Side-chain swaps in a minibinder against an Alistipes relaxase domain protein

The target is a relaxase/mobilization nuclease domain-containing protein from Alistipes.

Target sequence: MVANIRSDSSPGGALYYNKEKVDKDEAEILYWQKMLEPYDKRGRLDIDACMESFRPYLEANRRTSNTVSHVSLNPSPEDKLTDEQLREVAREYMERMGYGNQPYIVFKHKDISREHLHIVSLRVDENGHKISDSYDLSCPAVL

Starting binder sequence: MTIKELLEMLKNIKSKKDALKFYSEMMDFIKEKGGKNKEVAKKLLKNFMKIVKKFLENGEYEVKESDIYDFEDLFNELAQ

Folding the sequences together gives this model.
């Protein structure tokens, strides 16, 4: 499993990227939590519902910049995972990263020979603390 | 979480942190009901954002009884 993590100041960019893929049938919504149902009337991505679901966290934590997390997860090419197995991979990854109580949405991308995941969430937890990613070792005692 | 338990959480919100904890539980409740009434869910979120805004404006805001009744009506509608 290879993870690639990006931060952004607004969820709009990450959501529009995934919406473009969904509209082309190159991705689909796989899972969401702690959000309004993210489907519009046509079964596509409802960006407004996603933005409104993120708004409580964004409004509550105005001091923090780069509040958006956009993760791509790439399973090993040899693994043939079902959608349910992919949901569990996403949930376990997010739990390990400290996002278990965060609103997030998972997209399965299938626009090439290999399926992979994109996850959009917020780096600010309910206590106002920045959620550290696994590659940012800010405490020397960890090393 | 039951509607009664959610309303009790709402009554006891004292901070933005408490409000976000309630939000997390409210969204779990909405999803558990299948998300079939998205318009009711949007109203719940709109009412909740009004509360968050008051905490941002006033620092120390207590949830009003009328807010409790509004949430109760919406939760009951969602659970039908």

All structures and effects on binding described here are computed estimates, and none has been tested experimentally.

Design 1. M49V+V52K is predicted to bind less well than the starting binder. Both swaps lie in binder helix 3. M49 rests against target R55, P56 and E59, whereas the shorter valine makes no lasting contact. K52 gains packing on target P56 and a salt bridge to E59, which together may not make up for the methionine. The pair is dropped.

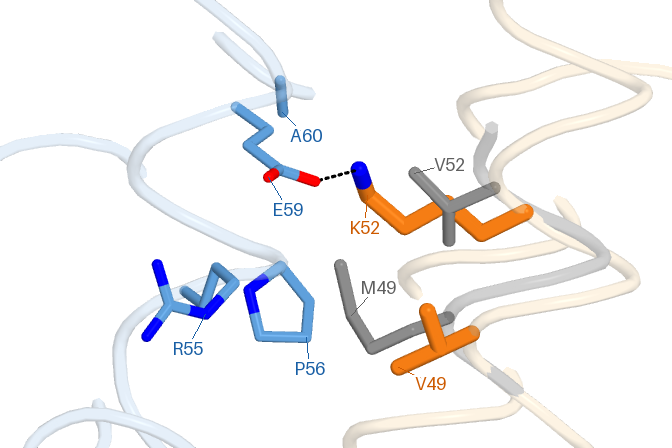
M49V+V52K beside target R55, P56, E59 and A60, with old side chains in gray, new ones in orange and target residues in blue. Dashes in these pictures mark polar contacts in a single prediction; the text counts only contacts that most of the models share.

Design 2. With F71M, predicted binding improves. Neither side chain at this helix 4 position engages the target, so any effect is presumably indirect. Elsewhere, binder Y23 gains a hydrogen bond to the backbone of target K34, and binder D28 and K38 pack against target K34 and E37, respectively. This becomes the best design so far.

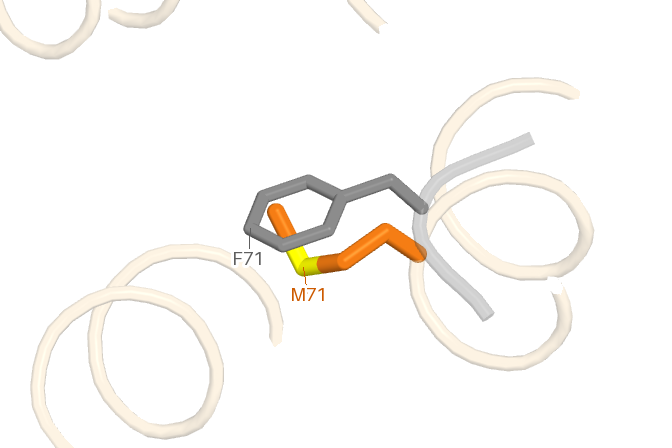
F71M, with no target residue near enough to be drawn.

Design 3. L56E weakens modeled binding. The leucine, in binder helix 3, covers target E59 and A60, but glutamate only grazes these residues and R62. Placing a negative charge beside target E59 is a likely cost. L56 stays.

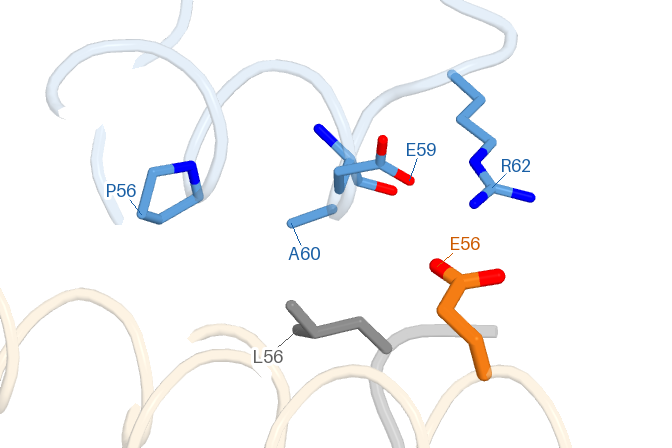
L56E near target P56, E59, A60 and R62.

Design 4. K17Q should make no appreciable difference to binding. In binder helix 2, glutamine lies against target loop residues E126 and N127 as lysine does, but lacks its hydrogen bond to N127. That bond and the positive charge appear dispensable. The swap is not kept.

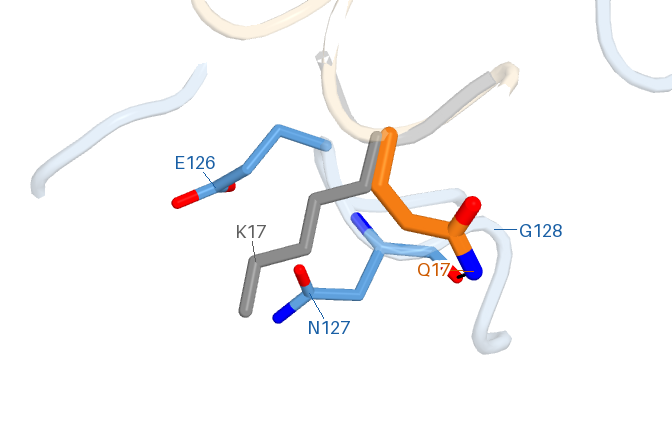
K17Q near target E126, N127 and G128.

Design 5. For L20T+K31M, predicted affinity falls far below that of the best design so far. Before these helix 2 swaps, binder L20 nestles among target P56, Y57, A60 and E126, and binder K31 hydrogen-bonds to the backbone of target W32. Threonine offers less nonpolar surface, and methionine cannot donate that bond. The new complex cannot be modeled reliably, however, so neither explanation can be checked. Both swaps are discarded.

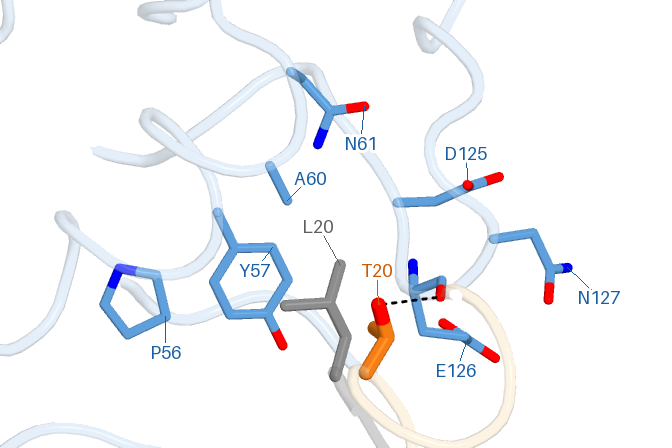
L20T among target P56, Y57, A60, N61, D125, E126 and N127.

Design 6. After G35N, computed binding remains comparable. The glycine, in the loop between binder helices 2 and 3, hardly reaches target E37, while asparagine packs against it. This added contact seems to be worth little alone, and the swap is not adopted here.

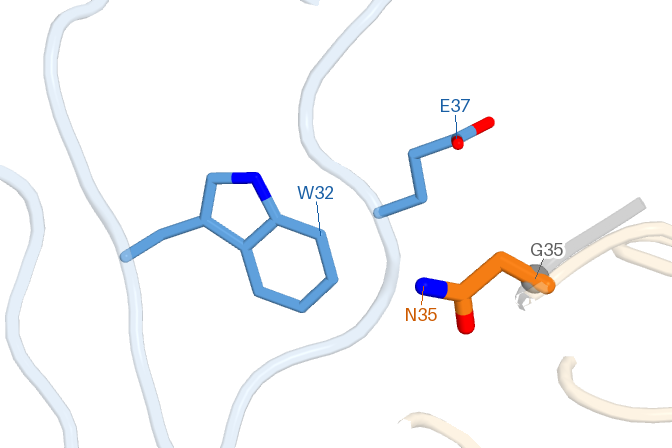
G35N near target W32 and E37.

Design 7. L56A leaves predicted binding much as it is. Alanine still meets target E59 but loses A60, and binder L45 and V52 now touch target P56. Since shortening the side chain is tolerated, the decline with L56E more probably reflects charge than lost bulk. Leucine is retained.

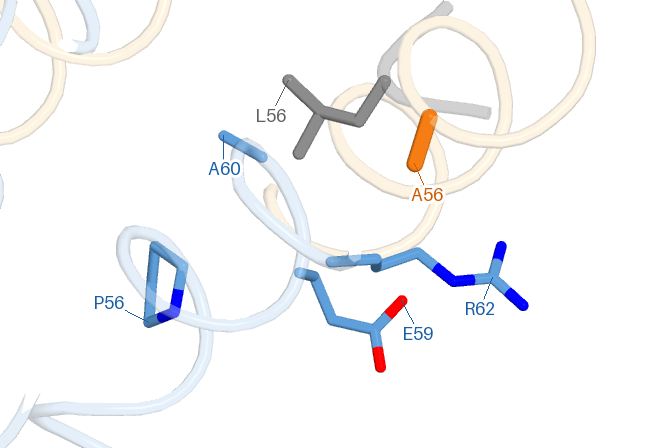
L56A near target P56, E59, A60 and R62.

Design 8. G35N+Y69K is expected to make binding tighter. Binder N35 again packs on target E37, while position 69, in helix 4, has no persistent target contact as either tyrosine or lysine. Because G35N alone is neutral, the gain points to Y69K or to the combination, although the contacts do not explain it. Both swaps enter the best design so far.

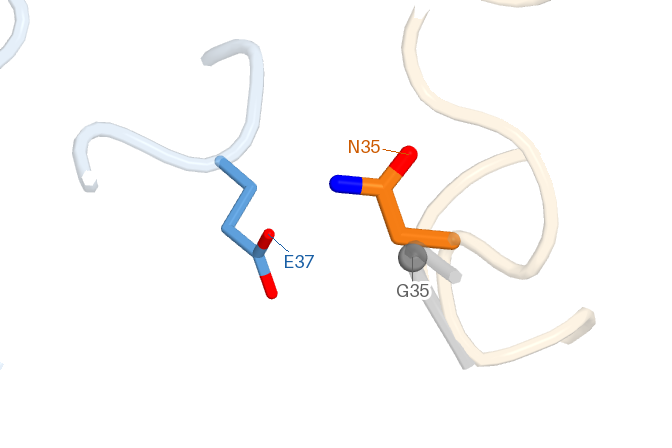
G35N next to target E37.

Design 9. L56I brings no real change in predicted affinity. Isoleucine covers target E59 and A60 just as leucine does, consistent with a site that accepts nonpolar side chains of differing shape. It is not carried forward.

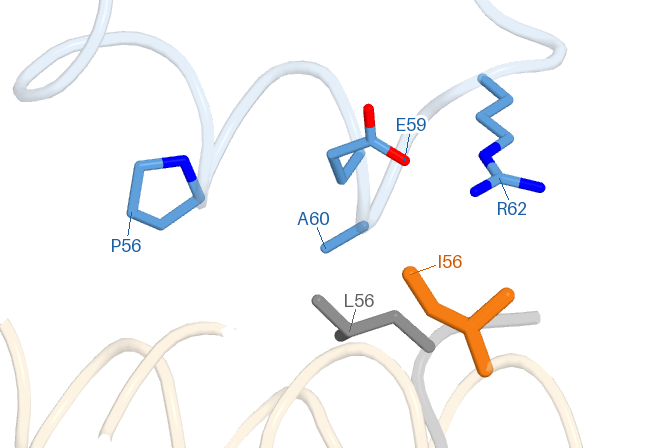
L56I near target P56, E59, A60 and R62.

Design 10. Modeled binding after K16P+S24G stays about level. Both swaps remove polar contacts from binder helix 2: proline gives up the packing and backbone hydrogen bond that K16 makes with target A60, and glycine loses the bond from S24 to target K34. These contacts appear expendable, though a regained hydrogen bond from binder K17 to target N127 may compensate. Neither swap is kept.

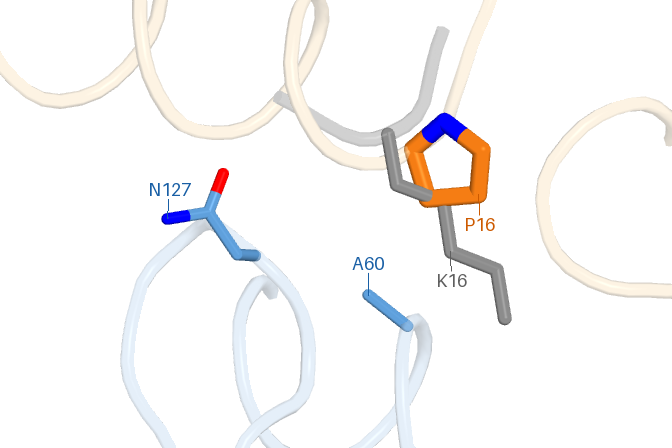
K16P near target A60 and N127.

Design 11. N35G+Y61F has little effect on computed binding. Restoring glycine removes most of the contact with target E37, and binder loop position 61 stays clear of the target with either aromatic residue. The result again suggests a minor role for binder N35. The best design so far is unchanged.

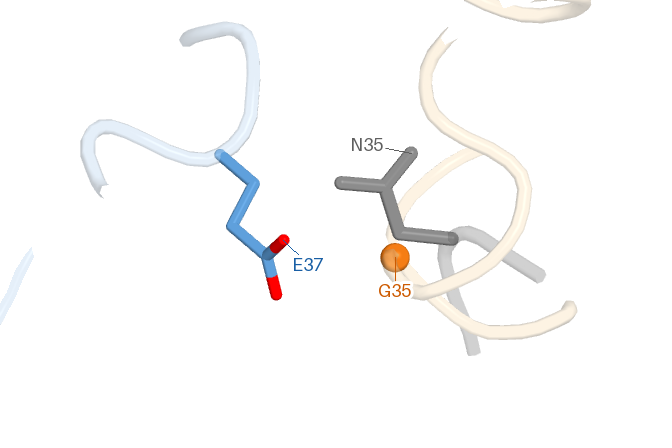
N35G next to target E37.

Design 12. L20Y should make binding weaker. Tyrosine keeps contact with target Y57 and E126 and adds a hydrogen bond to N61, but no longer packs on P56 or A60. Binder K16 also loses its hold on target A60. The ring probably fits this site poorly and unsettles its neighbors, so L20 stays.

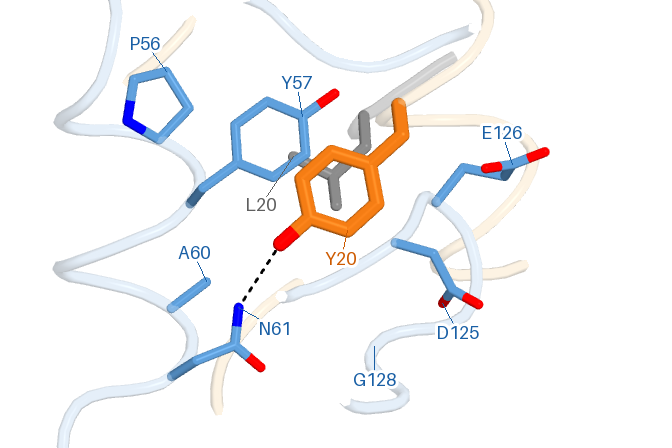
L20Y among target P56, Y57, A60, N61, D125, E126 and G128.

Design 13. L20I+D28P gives a large predicted decline from the best design so far. Binder I20 preserves the contacts of leucine. P28 still touches target K34 but cannot form the aspartate's salt bridge, and binder Y23 loses contact with K34 too. Proline may also distort helix 2, making it the likelier cause, although it is not tested alone. The pair is rejected.

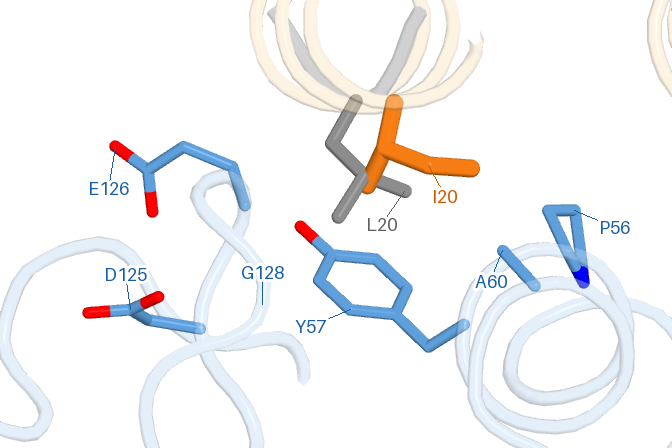
L20I among target P56, Y57, A60, D125, E126 and G128.

Design 14. With K16Q+V52L, predicted binding improves. Binder Q16 keeps the hydrogen bond to the backbone of target A60 but not the packing. L52 reaches target P56, which valine does not steadily contact in the preceding best design. Binder K21 also meets target E126, while L20 draws away from target Y57 and A60. Fuller nonpolar coverage of the proline ring is a plausible benefit, but the two swaps cannot be separated. Both are carried forward.

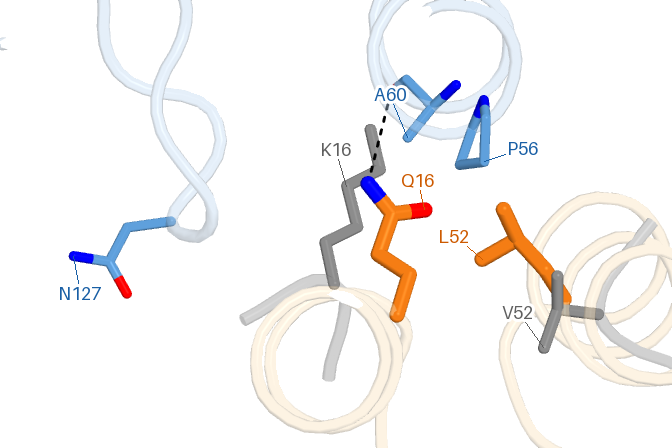
K16Q+V52L near target P56, A60 and N127.

Design 15. L20I+M27L leaves modeled binding essentially unchanged. In helix 2, I20 recovers contact with target Y57 and A60, while L27 keeps the methionine's packing on target K34 and M35 but misses L36. These conservative swaps may each be neutral or may offset one another, and neither is kept. Tolerance of I20 here further implicates D28P in design 13.

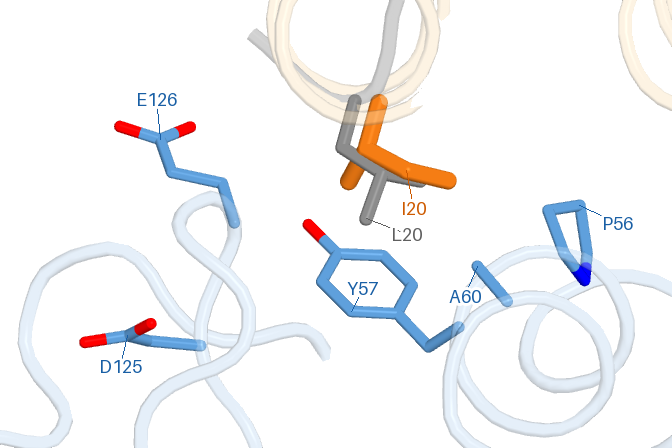
L20I among target P56, Y57, A60, D125 and E126.

Design 16. D28R+M49F is expected to loosen binding. Binder R28 replaces the salt bridge to target K34 with a close approach of positive charges. Binder F49 contacts target R55, P56 and E59, as methionine does. Repulsion is the more evident explanation, though a cost from the rigid ring cannot be excluded. D28 and M49 remain.

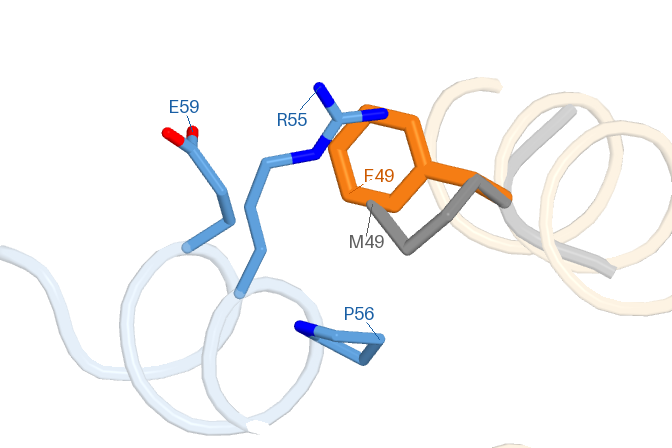
M49F against target R55, P56 and E59.

Design 17. For K31Q+N35G, predicted affinity is on a par with the best design so far. Binder Q31 preserves the hydrogen bond to the backbone of target W32 and adds another to the backbone of K34, along with packing on Q33. G35 again largely releases target E37. A neutral donor thus seems able to stand in for lysine beside this target strand. The swaps are not adopted.

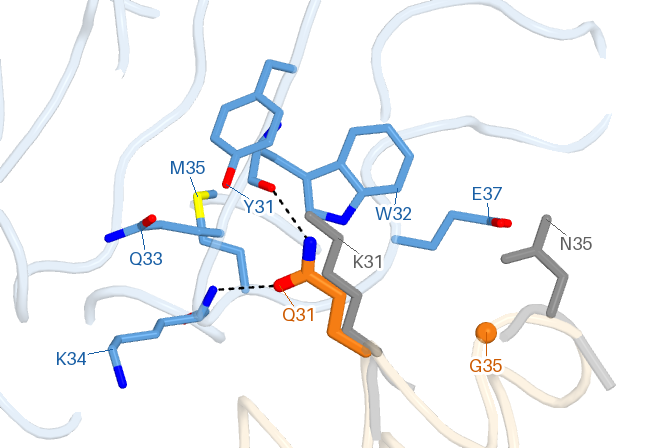
K31Q+N35G beside target Y31, W32, Q33, K34, M35 and E37.

Design 18. Computed binding after Y23L+L45T deteriorates sharply. In binder helix 2, L23 still packs on target P56 and Y57 but lacks the hydroxyl that bonds to the backbone of S53. In helix 3, T45 only brushes target L36 and E52, which leucine covers. Binder F48 and M49 also lose target P56 and R55, respectively. The center of the interface appears to loosen, with the share of each swap unresolved. Both are discarded.

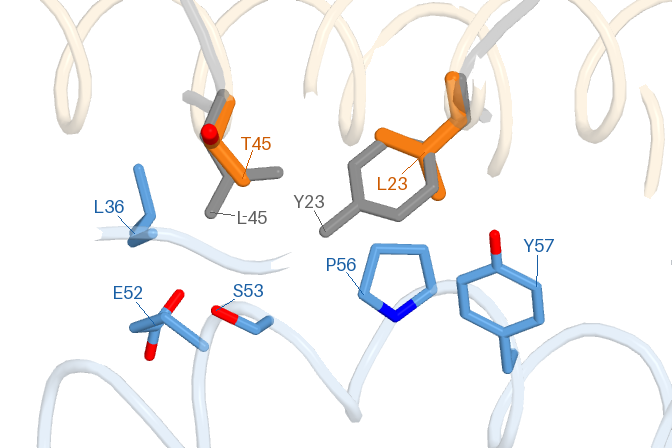
Y23L+L45T near target L36, E52, S53, P56 and Y57.

Design 19. I68L has no notable effect on predicted binding. Neither isomer at this helix 4 position holds a contact with the target, and renewed packing of binder L20 on target Y57 brings no evident benefit. I68 is retained.

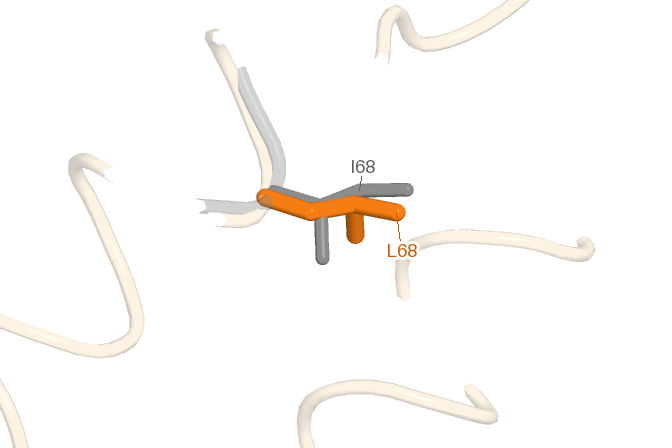
I68L, with no target residue within drawing range.

The best design overall is design 14, which carries K16Q+G35N+V52L+Y69K+F71M and is predicted to bind far better than the starting binder, with a confidently modeled interface.

Final binder sequence: MTIKELLEMLKNIKSQKDALKFYSEMMDFIKEKGNKNKEVAKKLLKNFMKILKKFLENGEYEVKESDIKDMEDLFNELAQ

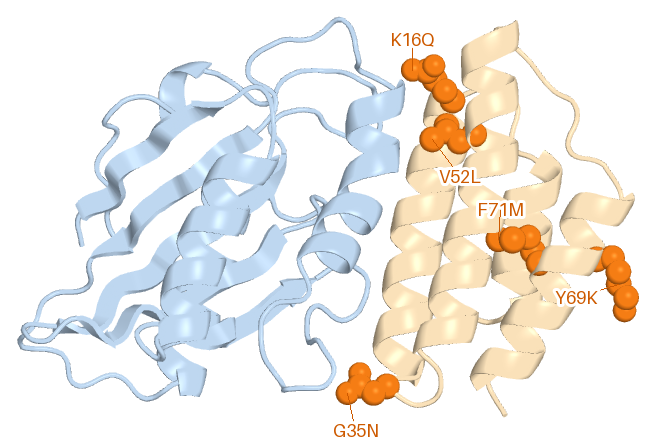
The final complex, with the target in pale blue, the binder in pale orange and side chains that differ from the start as orange spheres.

The predictions favor a binder that surrounds target P56 and its helix with nonpolar side chains. Binder L20, Y23, F48, M49 and L52 all meet this proline, while M27 and L45 extend the packing to target L36. Position 20 suits leucine or isoleucine, and position 56 accepts alanine, leucine or isoleucine. The models also favor keeping tyrosine at 23, with its bond to the target backbone, and sizable nonpolar residues at 45 and 49, although that evidence comes from paired swaps.

Around this core, the preferred arrangement has an acid at binder position 28 facing target K34 and a donor such as lysine or glutamine at 31 for the backbone of target W32. Binder K38, never varied, bonds to the backbone of target E37 and Y39 and pairs with D46. Binder positions 16, 17, 24 and 35 look permissive, and M71 and K69 accompany predicted gains without steady target contact. The predictions disfavor like charges beside target K34 or E59, proline at binder position 28, tyrosine at 20, and small β-branched residues such as threonine or valine in place of L20, L45 or M49.